The target is a NeuD-family sugar O-acyltransferase (sialic acid O-acetyltransferase family) from Arcobacteraceae.

Target sequence: MMNEKKIIILGTGGNCIDILDAINEINLIRQTYKIIGFLDDDISKLGKEYYGIKVLGGLNKAKEFKSTYFVNGIGSPNNFWKKEVILNKLNISLEWFETIIHPTASVSKLATVGKGSVILQNTTIASNVKIGNHVMILPNCVINHDDIIEDYVSITSGVCVSGGVVIKESSYIGSGSTIIGNIIINKNALIGMGSVVLKDVEKNSIVVGNPAKFLKRLNITTI

Starting minibinder sequence: SSLLDEIIELLEENANDELTEDLLQAFQDAKNGKGNPDFPDDFDPDDEDQLRAMLAMLMEMFQ

Predicted complex (target, then binder):
Amino acid sequence: MMNEKKIIILGTGGNCIDILDAINEINLIRQTYKIIGFLDDDISKLGKEYYGIKVLGGLNKAKEFKSTYFVNGIGSPNNFWKKEVILNKLNISLEWFETIIHPTASVSKLATVGKGSVILQNTTIASNVKIGNHVMILPNCVINHDDIIEDYVSITSGVCVSGGVVIKESSYIGSGSTIIGNIIINKNALIGMGSVVLKDVEKNSIVVGNPAKFLKRLNITTI
Amino acid sequence: SSLLDEIIELLEENANDELTEDLLQAFQDAKNGKGNPDFPDDFDPDDEDQLRAMLAMLMEMFQ
């Protein structure tokens, strides 16, 4: 017996439209989801429609939807460190967050992927990789063997993570970055677009360039 | 430098949160010859390669 899962996408940015597209591709293979709408706190988006799917209101409306799963589309360079706080304000239990894996992604059967995570087109997740909760991995990434990607990490397009890397909570990896194996990218790190990371990155740090160099400490309010 | 000015101008036009306001202050400090404790001791406001990489990151952030 097939029960369609009711699903709402959190956010309306371009990555959220790509999540919508991924859900549609999943449904073409096997009808799995019924898309109810988007939620976004940007009031200018209210009532807008993207490919036949309406923006229903702000994130605070999430609790009004019963028996409904949520796909987390929240994550940008401007709020990457706030994902946990934003999501906790919803008061939605983790089991109601759906993991979306694009059909073209290659996920090893020896890997694990947490709840509320998103893995987009043509991304490879290799053996013994552990992906946490609320992780976003954009298209064309390679997450090599034995990598650990902790909760709330954002990995943007075209990133190559070599084997045995640990990327700790709430870090943001800019598009086209390459990370050498067997290092630790610590909590709340911001890796600039196109960086070549050759050594550990300290928590709350911005690194940029090829080779990536420490630029600045982040002064951000966390939990 | 003109890269430092470009970074500051981009931040002035777009900064609206805790992160981007902190960045704006740090680069303004650098332009004014002030120290900022969040930069490394060897921060060089004339390092064009690093400033270009930083500018690229900001441009992506604000698009």

All structures and binding outcomes here are computed predictions, not measurements.

## Mutant Q50F

Introduced into the starting binder, Q50F is a predicted setback for binding. In helix 3, Q50 hydrogen-bonds to the backbone of target F214 and rests against L215. Phenylalanine reaches target V208, K213 and L215 but cannot form that bond, and binder E18 also loses target T221. The added packing apparently does not repay these losses.

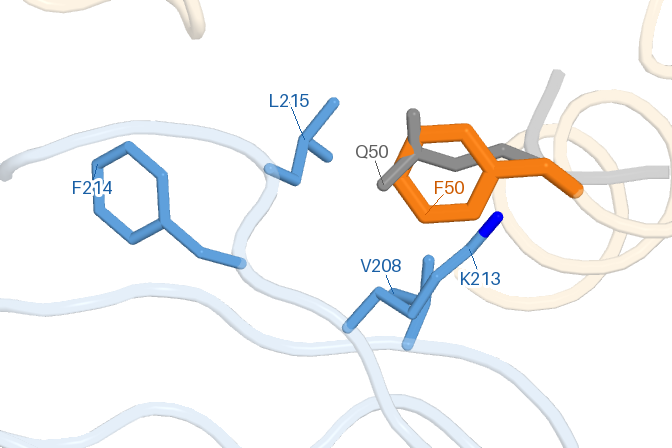
Q50F near target V208, K213, F214 and L215, with the old side chain gray, the new one orange and target residues blue. In every panel, a dashed line is a polar contact in that particular model; some don't hold up in repeat predictions, and the text doesn't count them.

## Mutant A53I

With A53I, predicted target engagement falls far below that of the current lead, still the starting design. A53 in helix 3 sits against target V208, whereas the mutant cannot be placed reliably on the target. A branched side chain may not fit where a methyl group does.

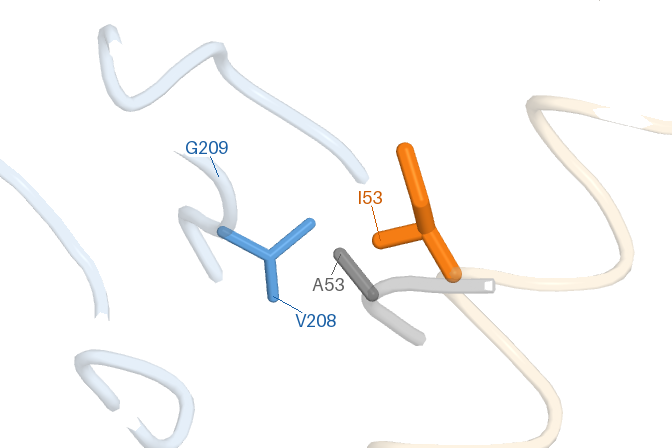
A53I beside target V208 and G209.

## Mutant M57Y

If the binder undergoes M57Y, the complex is predicted to form far less readily. M57 in helix 3 lies across target L190, G192 and I206. No dependable binding mode emerges with tyrosine, whose rigid ring plausibly follows this nonpolar surface less well than flexible methionine.

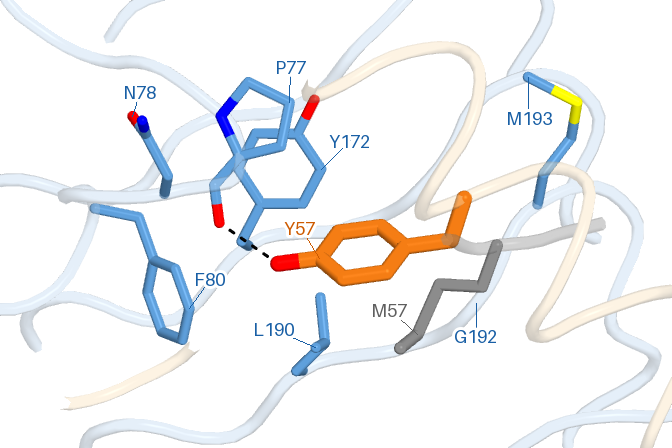
M57Y among target residues including P77, F80, L190, G192 and M193.

## Mutant E18S

E18S is a large setback for predicted binding. In helix 2, E18 contacts target I220 and T221, hydrogen-bonding to both the side chain and backbone of T221. The mutant's placement is uncertain, but serine is probably too short to preserve these bonds.

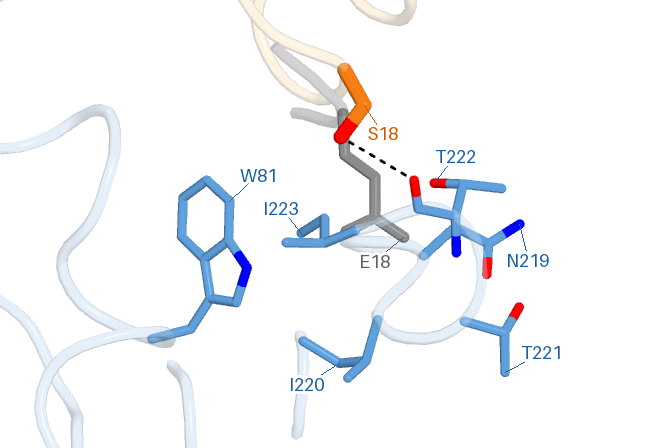
E18S with target W81 and N219 through I223.

## Mutant E18Q

Modelled engagement is sharply reduced by E18Q, and the complex has no trustworthy geometry. Glutamine keeps the length of glutamate, so reach alone cannot explain the preference. The carboxylate's charge, or its paired hydrogen-bond acceptors, may be what suits the target loop around T221.

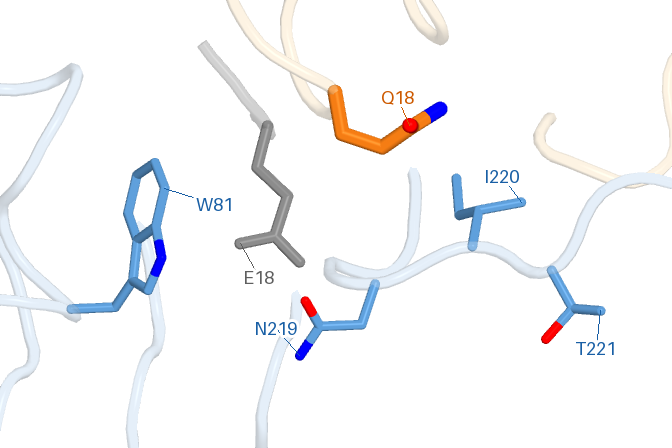
E18Q near target W81, N219, I220 and T221.

## Mutant E60K

With E60K, the complex is expected to form much less readily. E60 in helix 3 hydrogen-bonds to target S175 and leans on M193. Lysine reverses the charge and replaces an acceptor with a donor, which could disrupt this site, although the mutant's model is too uncertain to show how.

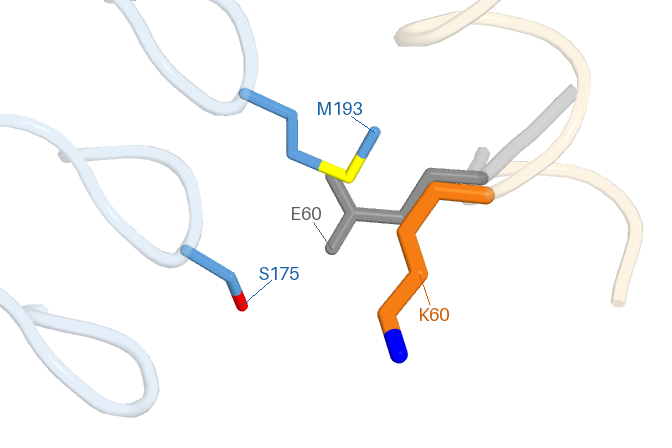
E60K beside target S175 and M193.

## Mutant A53L

Introduced into the current lead, A53L is a major predicted setback. As with isoleucine, no reliable complex results. Both larger hydrophobic residues fare badly, suggesting that space against target V208 is limited, whatever the branching.

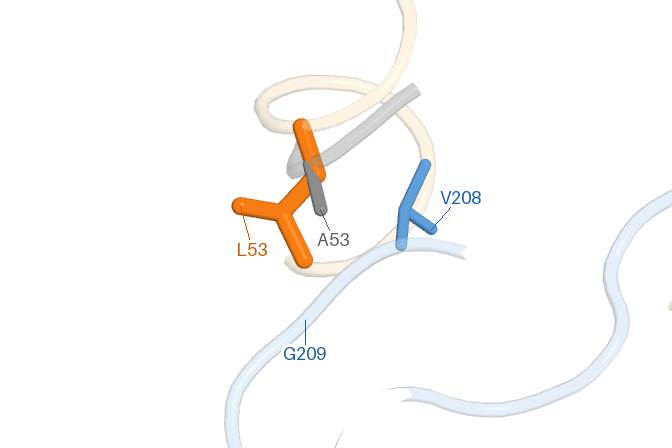
A53L facing target V208 and G209.

## Mutant L23F

L23F greatly reduces computed engagement relative to the current lead. L23 in helix 2 touches target K216, and phenylalanine extends this contact to I206 and L215. Binder E18, however, loses its packing with target I220 and its hydrogen bonds to T221. The ring may gain local contact at the cost of displacing that anchor.

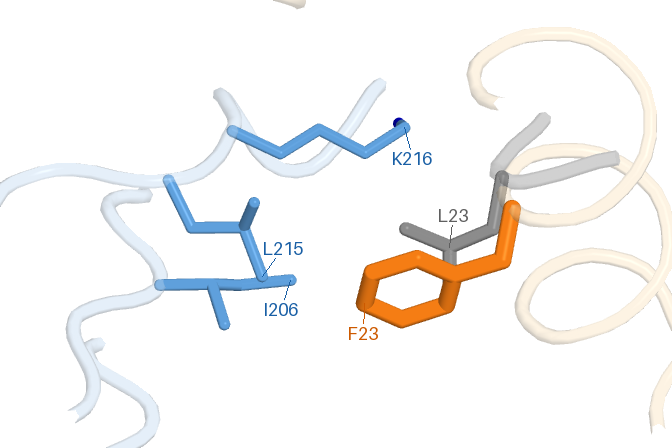
L23F with target I206, L215 and K216.

## Mutant M54V

If the binder undergoes M54V, the complex is predicted to form more readily, and this mutant becomes the current lead. Both residues contact target L215 from helix 3. Binder F27 now meets L215 too and binder M57 reaches target V208, while binder L23 and F43 lose target K216 and L215, respectively. The compact valine may let its neighbours settle more favorably.

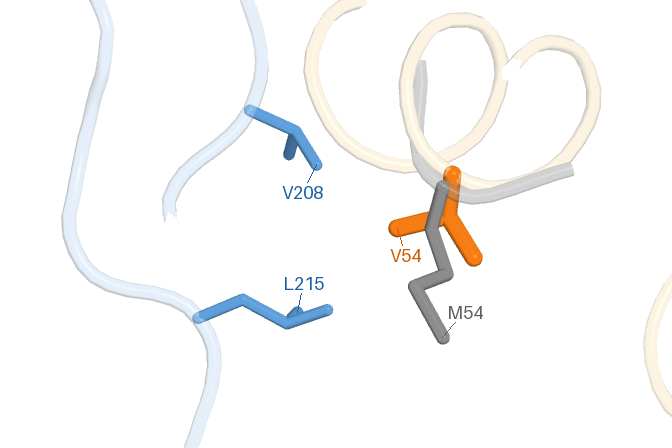
M54V beside target V208 and L215.

## Mutant F27L

Added to M54V, F27L is a setback for predicted binding. The helix 2 phenylalanine rests on target L215, whereas leucine makes no lasting contact with the target. A new contact between binder L19 and target F80 apparently does not compensate for the smaller side chain.

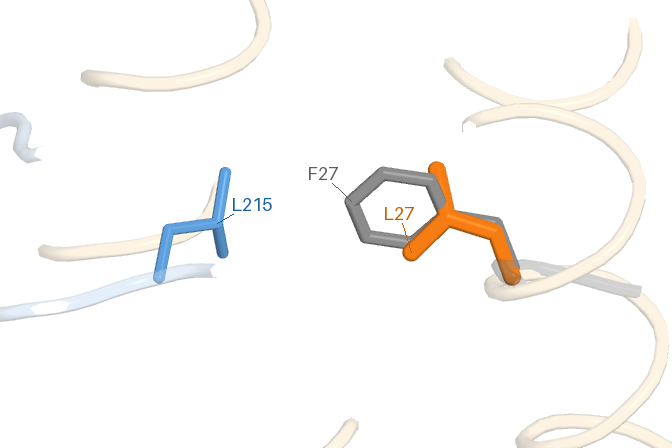
F27L near target L215.

## Mutant A56L

Predicted engagement with A56L is comparable to that of the current lead, and the substitution is not kept. A56 in helix 3 only grazes target M193. Leucine packs against it more fully, but this extra hydrophobic contact brings no evident benefit.

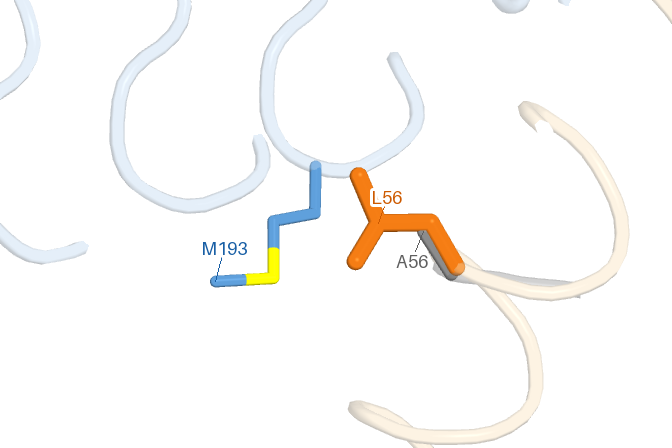
A56L beside target M193.

## Mutant P40L

After P40L, the complex is expected to form far less readily. This loop position touches target F214 as either residue, and binder F43 regains target L215, so the contacts do not explain the decline. A bulky side chain may be hard for the loop to accommodate.

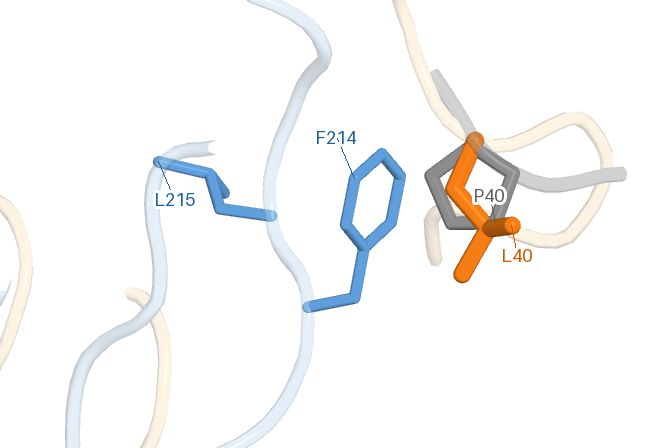
P40L with target F214 and L215.

## Mutant P40S

Introduced alongside M54V, P40S is a predicted improvement, making P40S/M54V the current lead. Serine keeps the contact with target F214, adds L215 and forms a backbone-to-backbone hydrogen bond with it. Proline lacks an amide hydrogen, so replacing it may enable this pairing. Leucine makes no such bond, however, suggesting that small size or polarity also matters. Binder F43 regains target L215 while binder F27 loses it, and binder Q50 gives up its bond to target F214.

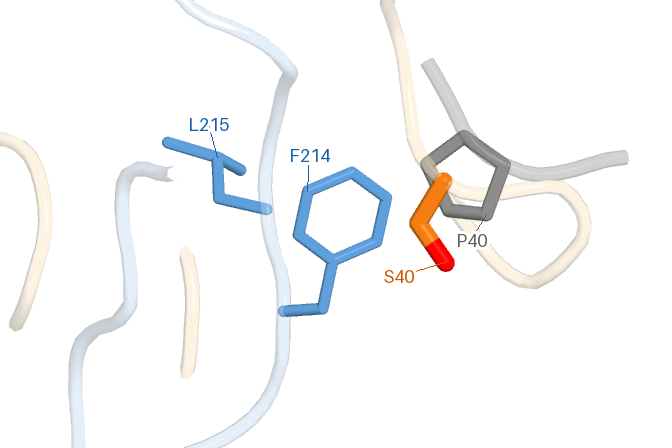
P40S with target F214 and L215.

## Mutant Q50F on P40S/M54V

In this background, Q50F leaves modelled engagement about the same and is not retained. Phenylalanine again adds target V208 and K213 to the L215 contact. Binder F27 replaces binder F43 against L215, and binder S40 bonds to the backbone of target F214. Q50 has already lost its own hydrogen bond, which may explain why a previously harmful substitution is now tolerated.

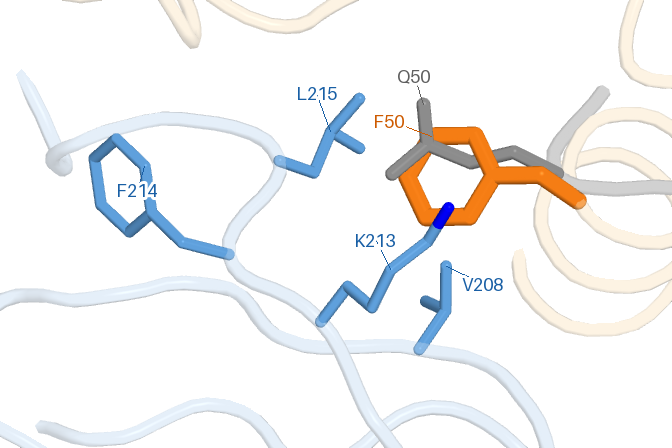
Q50F beside target V208, K213, F214 and L215.

## Mutant V54Y

If the current lead undergoes V54Y, the complex is predicted to form less readily. Tyrosine touches target V208 as well as L215, and binder F27 and S40 gain interactions. However, binder F43 and Q50 lose target L215, and binder D38 no longer packs against target K216. Valine outperforms both methionine and tyrosine, consistent with a crowded site.

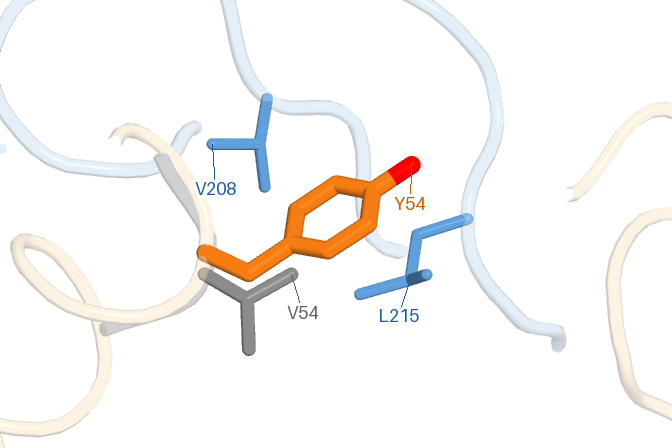
V54Y near target V208 and L215.

## Mutant D22S

D22S is a setback for computed binding. In helix 2, D22 forms a salt bridge with target K216, contacts N219 and hydrogen-bonds to its backbone. Serine offers only a hydrogen bond to K216. Binder E18 also loses part of its hold on target I220 and T221, while binder F27 replaces binder Q50 against target L215. The carboxylate probably helps secure this whole stretch.

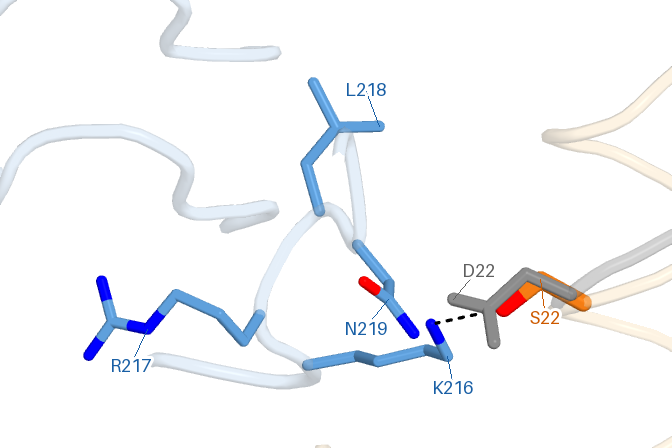
D22S with target K216, R217, L218 and N219.

## Mutant A26D

Predicted engagement is reduced by A26D relative to the current lead. A26 in helix 2 lies against target K216. Aspartate keeps that contact and adds a salt bridge, and binder L23 regains K216. Yet binder E18, D38 and Q50 lose packing with target T221, K216 and L215, respectively. Because binder D22 already pairs with this lysine, another acid may add little while disturbing the fit.

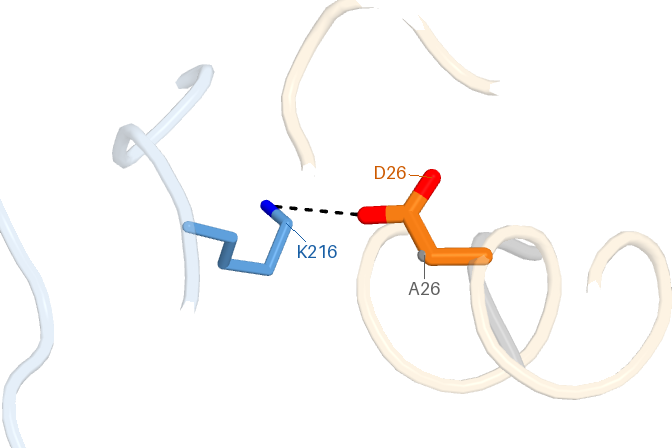
A26D beside target K216.

## Mutant N16L

With N16L, the complex is expected to form about as readily, and the current lead is unchanged. The loop residue N16 only brushes target N78, and leucine finds no stable partner, consistent with a peripheral position.

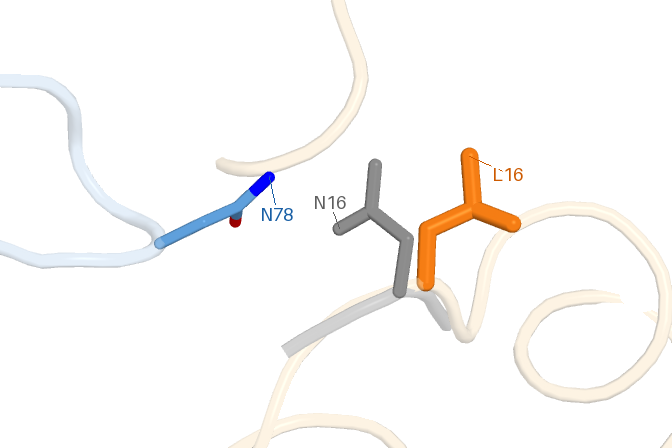
N16L near target N78.

## Best design and target preferences

The best design is P40S/M54V, which is predicted to bind far better than the starting binder.

Final sequence: SSLLDEIIELLEENANDELTEDLLQAFQDAKNGKGNPDFSDDFDPDDEDQLRAVLAMLMEMFQ

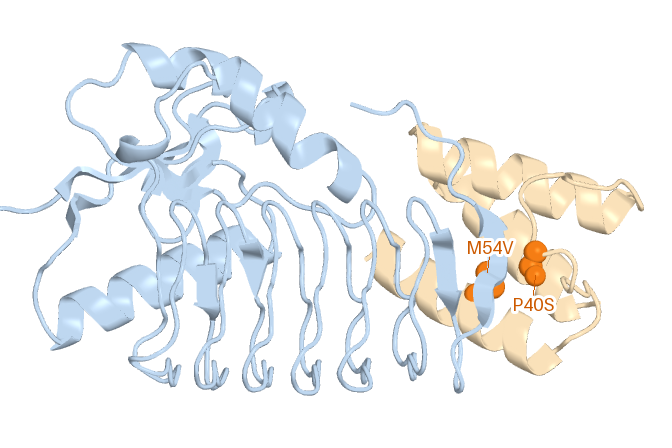
The final complex, with the target pale blue, the binder pale orange and the P40S and M54V side chains as orange spheres.

The predictions favor acidic anchors on the binder: E18 at target T221, D22 at target K216 and N219, and E60 at target S175. In the binder loop, they favor serine at position 40, whose backbone pairs with target L215 alongside the backbone bond from binder D38 to target R217. The preferred nonpolar contacts are compact or flexible, with binder A53 on target V208, binder V54 on target L215, and binder M57 across target L190, G192, I206 and V208. Binder F39, F43 and Q50 complete the packing around L215, and phenylalanine is preferred to leucine at binder position 27 in the M54V background.

The predictions disfavor bulkier residues at binder positions 23, 40, 53, 54 and 57, removal of the acidic anchors, and an extra acid at position 26. Added hydrophobic bulk at positions 16, 50 and 56 brings no predicted gain, and a new contact is best judged together with the contacts it displaces.